A binder for this DUF1844 domain-containing protein had to solve a problem of mixed chemistry. The site placed nonpolar side chains, which favor burial, beside hydroxyls, amides and carboxylates, which need new partners when they give up water. All structures and binding outcomes described here were predicted by computation rather than measured.

Target sequence: MEEEKKDFVPPKPDFSFFVTTLSLQASIALGQIANPATNKTEEDIVQAKFLIDTLGMLAEKTKGNLNIDESKLLENLLFDLRSVYLSKSKLPLDKKEKND

Starting antibody Fv: VH: DVKLVESGGGLVKPGGSLKLSCAASGFTFSSYNMSWVRQTPEKRLEWVAIILKNGNGSYYSDSVKGRFTISRDNAKNTLYLQMSSLKSEDTAMYYCTRSPKIVLPVGYFDYWGQGTSVTVSS VL: DIQMTQSPASLSASVGETVTITCRASGNVFNLLAWYQQKQGKSPQLLVYNARSLADGVPSRFSGSGSGTQYSLKINSLQPEDFGSYYCQHGFGTTATFGGGTKLEIK

Modelled complex:
């Protein structure tokens, strides 16, 4: 029943955690997740592009220094973020079903 | 309607192997990351593993890493869990779950199957 | 590697009461926190996602709140169908962790 603060072990920094944090910020800027400061879903395509390009820069700077899991994560995050960015910047006319 | 139907559970001895399947329908399976989540007899929920929508990445809880392999066949709309070196602690109801269409790998689990029971007992 | 502590582990309440369940994380989960309801004999069902958003079909008497490392689920004016178990869950990064659960029983 009690909160046990002393039982918690603080999370250690790692690369996967860091790039996921940036991906979260990009997802907020793409309007996929509500901004926690405003509680509103907003789009800032310029900020989204900056964050996605930052992840791309990190991919280049870390080339050859990531383990398999880190490399796959970063590759998949970038692919998905770029795909969402592209669909929003193209102003698509193809209306998909909400439930997919 | 989104539907997830697990199968392949049963009784198995410690050290044994078992392969679970989850048939998915009602959504574009290849667009979603999928997970296995288990519920122990003590009613604790434990995330087991996730596989990314393109099949090109999978992640495991520490308790199953090296013993379980998650896989998917997007042509058959089926998720799998190959379990090996089973322990009594792996006894649980195993649920197939879907993550939402967001960039993040896991997020949350918007749909759950009915589960398939695995009992590891000597 | 984020740990979750959920409290209380069990709770007795009467129909019409308001209850609050809390969930604490060992690190910031950036509002990527979900709540699930599990009725006896059934699989869990999503109630709240992203800390505050109600899943489709969930009555407005449920509300989620919190940020950073501390989150709450509030159930106003309990109904008979609300009794069961509740779980919090974070999904930041490549892993997920559930809280230990709260069994909500009729007093």
């Amino acid at each position: 029943m009690e909160e046990e603060k002393k039982d918690f072990v603080p999370p250690k920094p790692d690369f996967s955690f860091f790039v996921t944090t940036l991906s979260l910020q990009a997802s907020i800027a793409l309007g996929q997740i509500a901004n926690p400061a405003t509680n509103k879903t907003e789009e800032d395509i310029v900020q989204a592009k900056f964050l996605i390009d930052t992840l791309g820069m990190l991919a280049e700077k870390t080339k050859g220094n990531l383990n398999i899991d880190e490399s796959k994560l970063l590759e998949n995050l970038l692919f998905d973020l770029r795909s969402v960015y592209l669909s929003k910047s193209k102003l698509p006319l193809d209306k998909k079903e909400k439930n997919d | 309607d989104v539907k997830l139907v697990e199968s392949g559970g049963g009784l198995v001895k410690p050290g044994g192997s078992l392969k679970l399947s989850c048939a998915a329908s009602g959504f574009t399976f290849s667009s979603y990351n999928m997970s296995w989540v288990r519920q122990t007899p003590e009613k604790r929920l434990e995330w087991v593993a996730i596989i990314l929508k393109n099949g090109n990445g999978s992640y495991y809880s520490d308790s199953v890493k090296g013993r379980f392999t998650i896989s998917r066949d997007n042509a058959k709309n089926t998720l799998y869990l190959q379990m090996s070196s089973l322990k009594s602690e792996d006894t649980a109801m195993y649920y197939c779950t879907r993550s939402p269409k967001i960039v993040l790998p896991v997020g949350y689990f918007d749909y759950w199957g009915q589960g398939t029971s695995v009992t590891v007992s000597s | 590697d984020i740990q979750m502590t959920q409290s209380p582990a069990s709770l007795s309440a009467s129909v019409g009461e308001t209850v609050t369940i809390t969930c604490r994380a060992s690190g910031n989960v950036f509002n990527l926190l979900a709540w699930y309801q599990q009725k006896q004999g059934k699989s869990p069902q999503l109630l709240v996602y992203n800390a505050r958003s109600l899943a489709d079909g969930v009555p407005s008497r449920f509300s989620g709140s919190g940020s950073g490392t501390q989150y709450s689920l509030k159930i106003n004016s309990l109904q008979p169908e609300d009794f069961g178990s509740y779980y919090c869950q974070h999904g930041f990064g490549t892993t997920a962790t559930f809280g230990g659960g709260t069994k909500l029983e009729i007093k």

Binder residues are marked HC (heavy chain) or LC (light chain) and numbered sequentially along each chain; unmarked residues belong to the target. At the start, CDR-H2 faced the helix bearing D69, N76 and D80, while CDR-H3 reached L24, I33 and L81. The LC covered F8, F17, L24 and L73.

## Candidate 1: LC T94->K

The LC T94->K variant was predicted to be a far worse binder than the starting design. The threonine, in CDR-L3, had rested against L73, whereas the lysine variant could not be placed reliably on the target. A long, charged side chain probably fitted poorly beside that leucine.

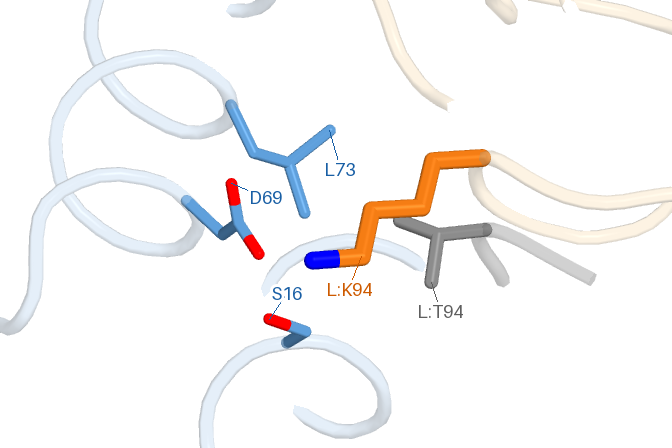
LC T94->K near S16, D69 and L73, with the old side chain gray, the new one orange and target residues blue. Throughout, dashed lines are the polar contacts of just the one model drawn; the description keeps to bonds found in a majority of the models.

## Candidate 2: LC G27->D and LC L32->R

With LC G27->D and LC L32->R in CDR-L1, predicted binding went down. The glycine had grazed P11 and the leucine had lain against L24. No dependable complex emerged afterward. Adding charge beside nonpolar residues was a plausible cause, though neither replacement was tested alone.

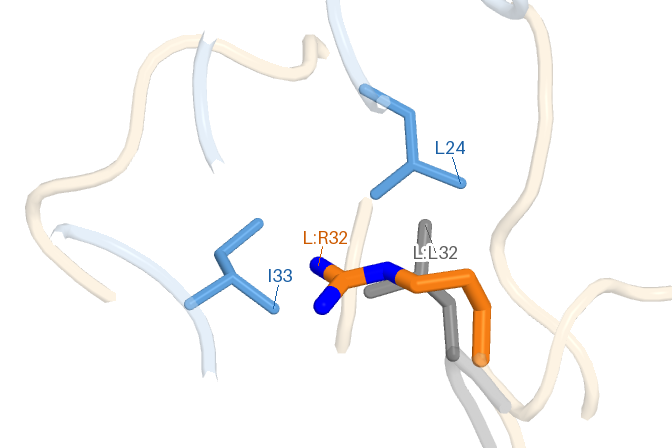
LC L32->R with target L24 and I33.

## Candidate 3: HC L52->Y

Once the binder took on HC L52->Y, its modelled engagement was enhanced, and this became the running best. Both side chains met N76 from CDR-H2, and the flat ring may have covered that amide better. The contacts offered no clear explanation, since LC Q3 also lost its hydrogen bond to the V9 backbone and LC F30 left F17.

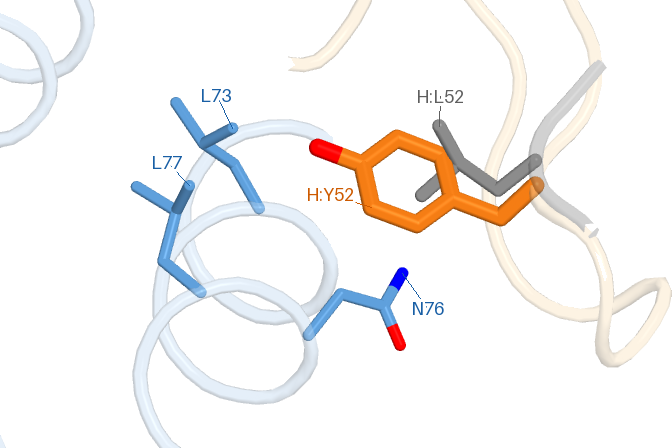
HC L52->Y with target L73, N76 and L77.

## Candidate 4: HC V103->T and LC R52->T

The prediction for HC V103->T with LC R52->T was essentially no change, and neither was kept. In CDR-H3, threonine preserved valine's packing against D80 and L81, and added hydrogen bonds to S27 and, through its backbone, S23. Losses may have offset this: LC T52 scarcely reached N39, where arginine had packed, and HC Y59 lost its bond to the D69 backbone.

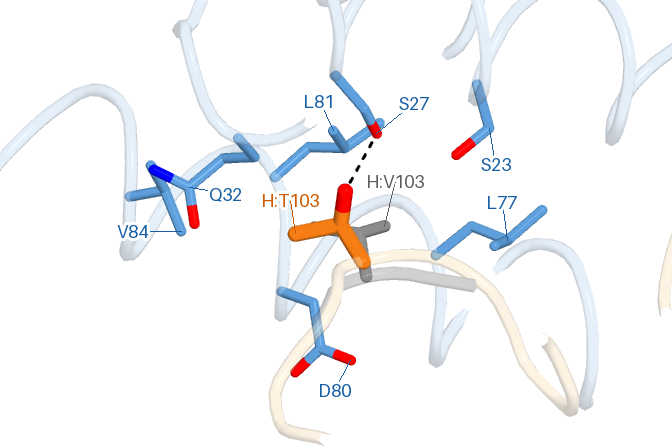
HC V103->T with target S23, S27, D80 and L81.

## Candidate 5: HC N54->L

The computed verdict on HC N54->L was detrimental. Asparagine had hydrogen-bonded to N76, which a leucine side chain could not do, and the new residue only brushed F79. The backbone of HC N56 also lost its bond to N76, suggesting that these polar contacts supported one another.

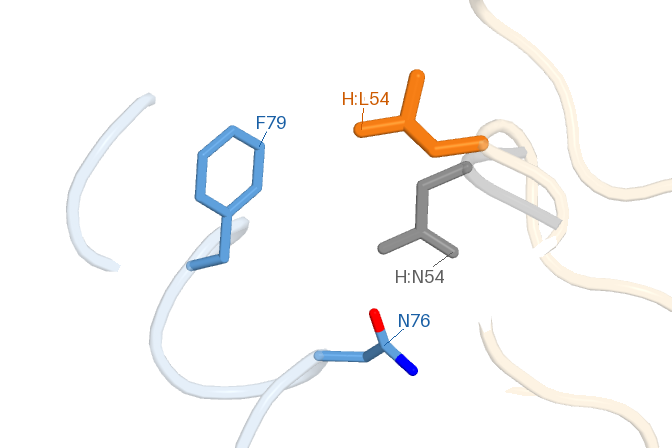
HC N54->L with target N76 and F79.

## Candidate 6: LC L32->P and LC T94->F

When LC L32->P and LC T94->F entered the binder, predicted affinity fell steeply. The original residues had contacted L24 and L73 respectively, and the variant found no convincing bound arrangement. Proline may have distorted CDR-L1, or phenylalanine may have crowded L73.

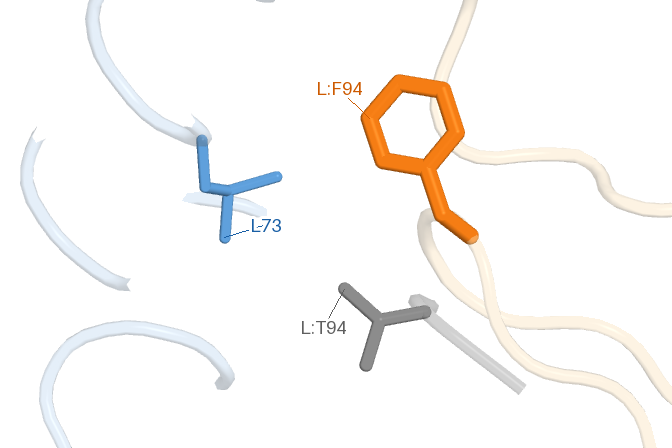
LC T94->F with target L73.

## Candidate 7: HC N56->S and HC Y59->L

The variant bearing HC N56->S and HC Y59->L was modelled as a worse binder than the running best. Serine lacked the asparagine's backbone bond to N76, and HC N54 lost its bond there too. Leucine reproduced neither tyrosine's packing against D69 and L73 nor its bond to the D69 backbone. New CDR-H3 contacts with I33 and T20 apparently did not compensate.

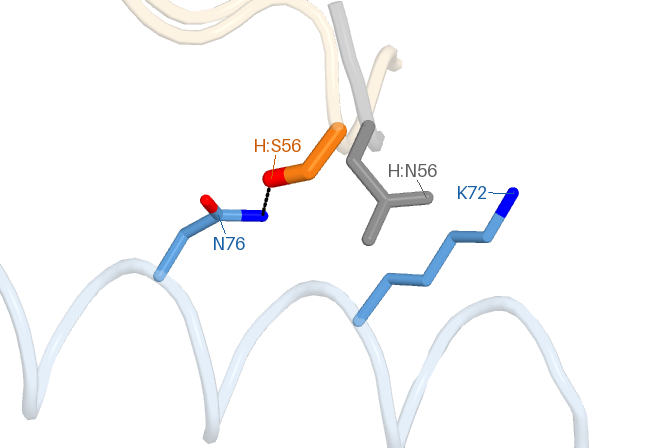
HC N56->S with target K72 and N76.

## Candidate 8: HC Y52->R and HC K53->N

With HC Y52->R and HC K53->N, predicted binding stayed about level, and the running best stood. Removing the lysine broke a salt bridge to D80, but HC R52 formed one while still lying against N76, and HC K101 added another. D80 thus seemed to accept positive charge from several positions. Meanwhile, HC N54 and HC Y59 lost hydrogen bonds to N76 and D69 respectively.

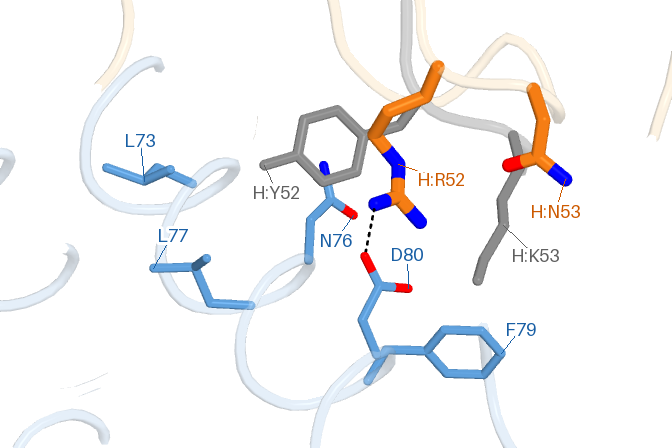
HC Y52->R and HC K53->N with target N76, L77 and D80.

## Candidate 9: HC G57->Y

Taking on HC G57->Y impaired the binder's expected engagement. Glycine had only skimmed K72 and N76. Tyrosine settled against K72, but both HC N54 and HC N56 lost their hydrogen bonds to N76. The added bulk probably shifted the loop, costing more than the new contact returned.

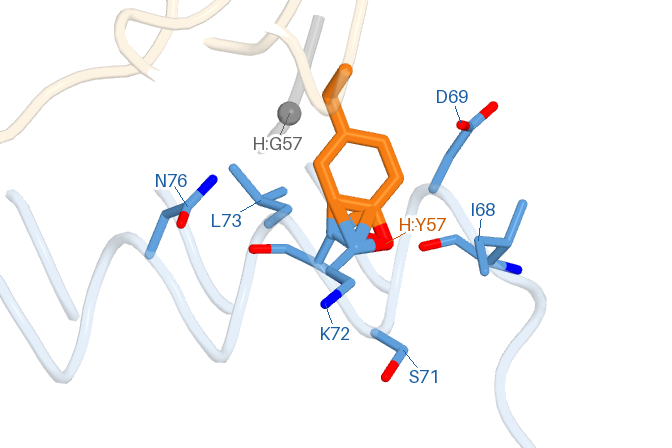
HC G57->Y with target D69, K72 and N76.

## Candidate 10: HC N56->L and HC Y59->R

The predicted result of HC N56->L with HC Y59->R was a large loss. The former residues had hydrogen-bonded to N76 and the D69 backbone, with tyrosine also covering D69 and L73. Although arginine might have seemed a natural partner for acidic D69, no reliable complex was obtained, so the cause remained unresolved.

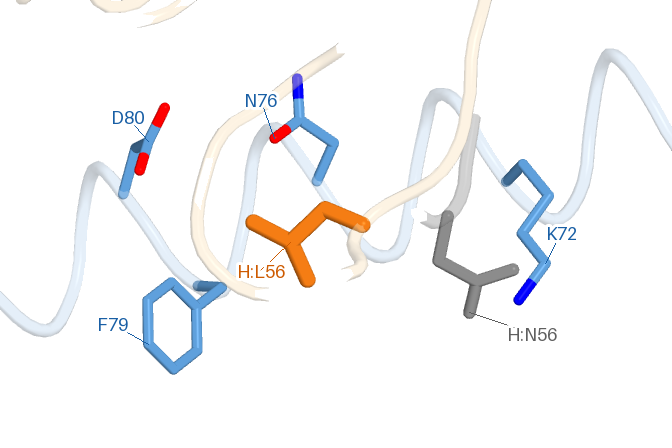
HC N56->L with target K72, N76, F79 and D80.

## Candidate 11: HC Y52->H and HC S58->H

HC Y52->H with HC S58->H was computed to be roughly inconsequential, and the pair was not retained. HC H52 kept a ring against N76 and added a hydrogen bond to D80, while HC position 58 remained at the fringe of D69. The loss of bonds from HC N56 to N76 and from HC Y59 to D69 may have cancelled any benefit.

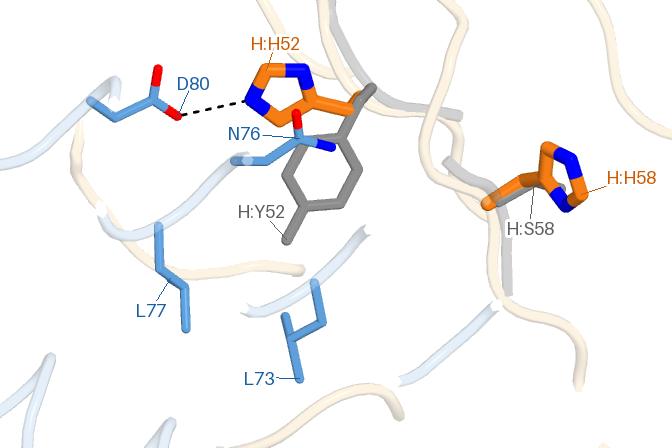
HC Y52->H and HC S58->H with target L73, N76 and D80.

## Candidate 12: LC N31->F and LC F92->V

When LC N31->F and LC F92->V were introduced, predicted affinity rose, and both joined the running best. LC F31 lay against P36, which asparagine had hardly reached; aromatic faces often pair well with proline rings. LC V92 retained F17 but gave up T20, T21 and L24.

Elsewhere, the HC V103 backbone bonded to S23, LC I2 met F17, and LC Q3 regained the V9 backbone. The interface appeared to have resettled, though neither replacement could be credited separately.

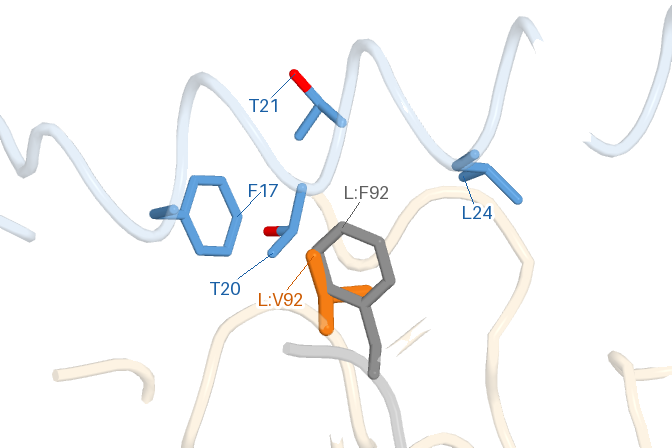
LC F92->V with target F17, T20, T21 and L24.

## Candidate 13: HC V103->L and LC N50->I

The variant with HC V103->L and LC N50->I was predicted to bind better than the running best, and replaced it. The longer leucine kept S23, D80 and L81, and exchanged L77 for S27, Q32 and V84. In CDR-L2, isoleucine covered I33 and P36, where asparagine had merely grazed I33. The HC I102 backbone also gained a bond to S27. Fuller nonpolar packing at either or both positions was the likely reason.

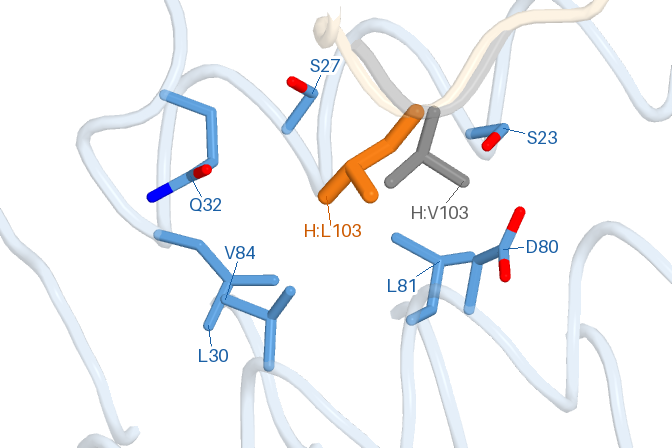
HC V103->L with target S23, S27, Q32, D80, L81 and V84.

## Candidate 14: HC P105->Y and LC F30->L

With HC P105->Y and LC F30->L, modelled binding dropped sharply. Proline had sat against T20 and L73, and phenylalanine against F17 and T21. The variant had no trustworthy placement, perhaps because tyrosine overfilled the proline's space or leucine covered too little of F17.

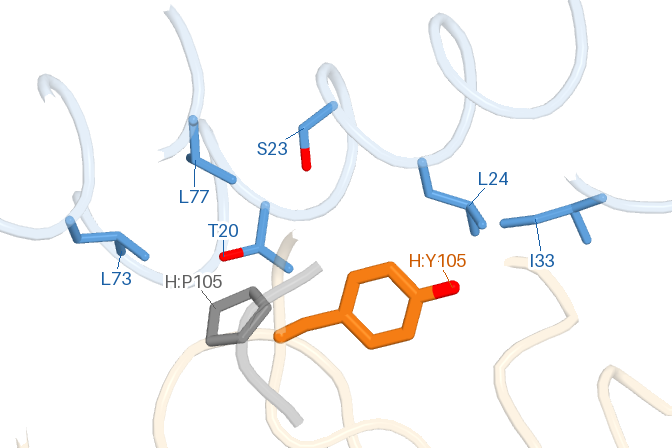
HC P105->Y with target T20, L73 and L77.

## Candidate 15: LC V92->N and LC G93->L

Once the binder took on LC V92->N and LC G93->L, its predicted engagement was severely impaired. LC position 92 moved from F17 to T20, and leucine reached L73 where glycine had only skirted S16, F17 and T20. Despite some new packing elsewhere, CDR-H3 lost its backbone bonds to S23 and S27, and HC P105 left L73. The leucine may have displaced that neighboring loop.

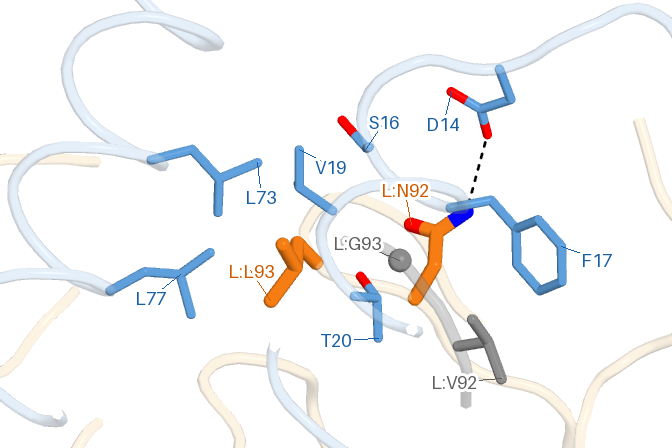
LC V92->N and LC G93->L with target S16, F17, T20 and L73.

## Candidate 16: HC I102->V and LC F31->L

The prediction for HC I102->V with LC F31->L was a loss. Valine kept the backbone bond to S27 and the contact with I33, and leucine still met P36. These unchanged partners did not explain the decline, although smaller side chains may have covered them less fully.

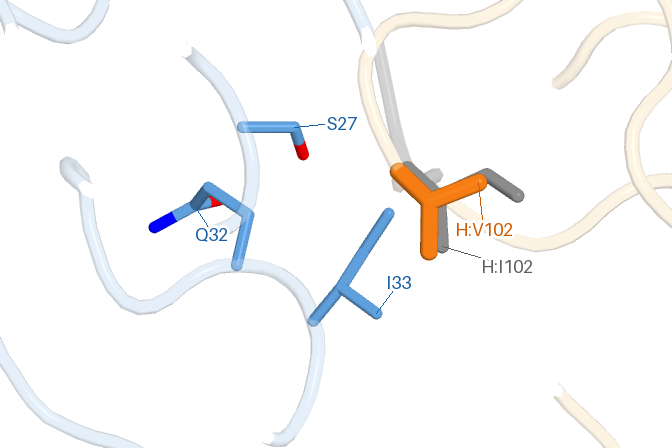
HC I102->V with target S27, Q32 and I33.

## Candidate 17: HC P105->L and LC F31->I

The computed verdict on HC P105->L with LC F31->I was strongly detrimental. HC L105 held L73 but lost T20, while LC I31 stayed on P36. New contacts from HC Y52 to the N76 backbone and from LC V92 to T20 brought no rescue. Losing the proline's rigidity, the aromatic ring, or both may have been responsible.

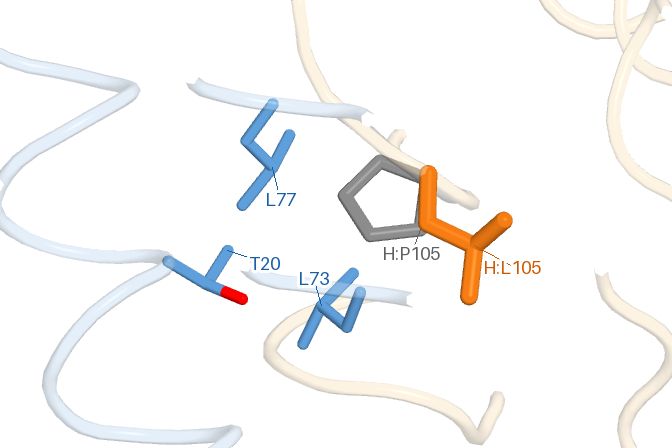
HC P105->L with target T20, L73 and L77.

## Candidate 18: HC Y52->W and HC L104->T

When HC Y52->W and HC L104->T went into the binder, expected affinity fell. Tryptophan kept N76 and added L77, and LC L32 gained L24. Threonine, however, retained only L24 where leucine had also covered T20 and S23, a loss that plausibly outweighed those additions.

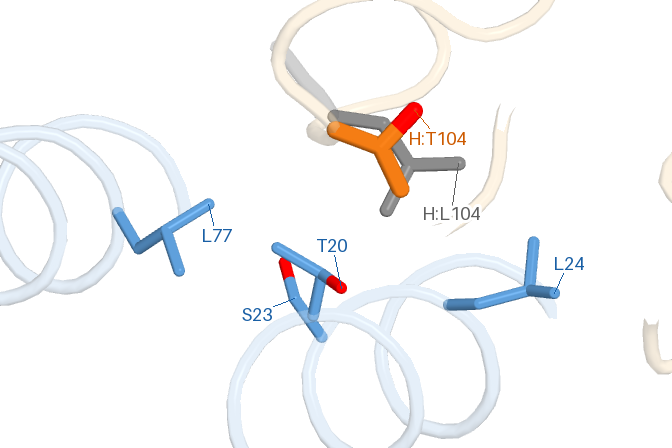
HC L104->T with target T20, S23 and L24.

## The resulting design and its site

Candidate 13 was the best overall, combining HC L52->Y, HC V103->L, LC N31->F, LC N50->I and LC F92->V. It was predicted to bind far better than the start, with a confidently modelled interface.

Final sequences: VH: DVKLVESGGGLVKPGGSLKLSCAASGFTFSSYNMSWVRQTPEKRLEWVAIIYKNGNGSYYSDSVKGRFTISRDNAKNTLYLQMSSLKSEDTAMYYCTRSPKILLPVGYFDYWGQGTSVTVSS VL: DIQMTQSPASLSASVGETVTITCRASGNVFFLLAWYQQKQGKSPQLLVYIARSLADGVPSRFSGSGSGTQYSLKINSLQPEDFGSYYCQHGVGTTATFGGGTKLEIK

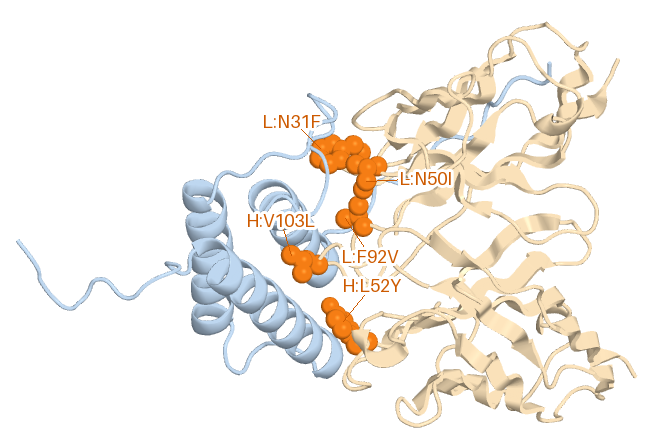
The whole final complex, with the target pale blue, the binder pale orange and side chains that differ from the start as orange spheres.

Along the helix from D69 to D80, the predictions favored polar partners: an amide at HC 54 and the backbone of HC 56 for N76, tyrosines at HC 52 and HC 59, and a positive charge near D80.

Elsewhere they favored closely fitted nonpolar groups. HC I102, HC L103, HC L104 and HC P105 spanned the helical surface and I33, with backbone bonds to S23 and S27. An aromatic ring at LC 31 and a branched aliphatic side chain at LC 50 covered P36, LC F30 and the compact LC V92 met F17, and the LC framework and CDR-L1 held F8.

The predictions disfavored long or bulky residues at LC 94, enlargement of the glycines at HC 57 and LC 93, and removal of HC P105 or LC L32, though much of this evidence came from paired replacements. Added packing was a poor trade where it cost the modelled hydrogen bonds to N76, S23 or S27.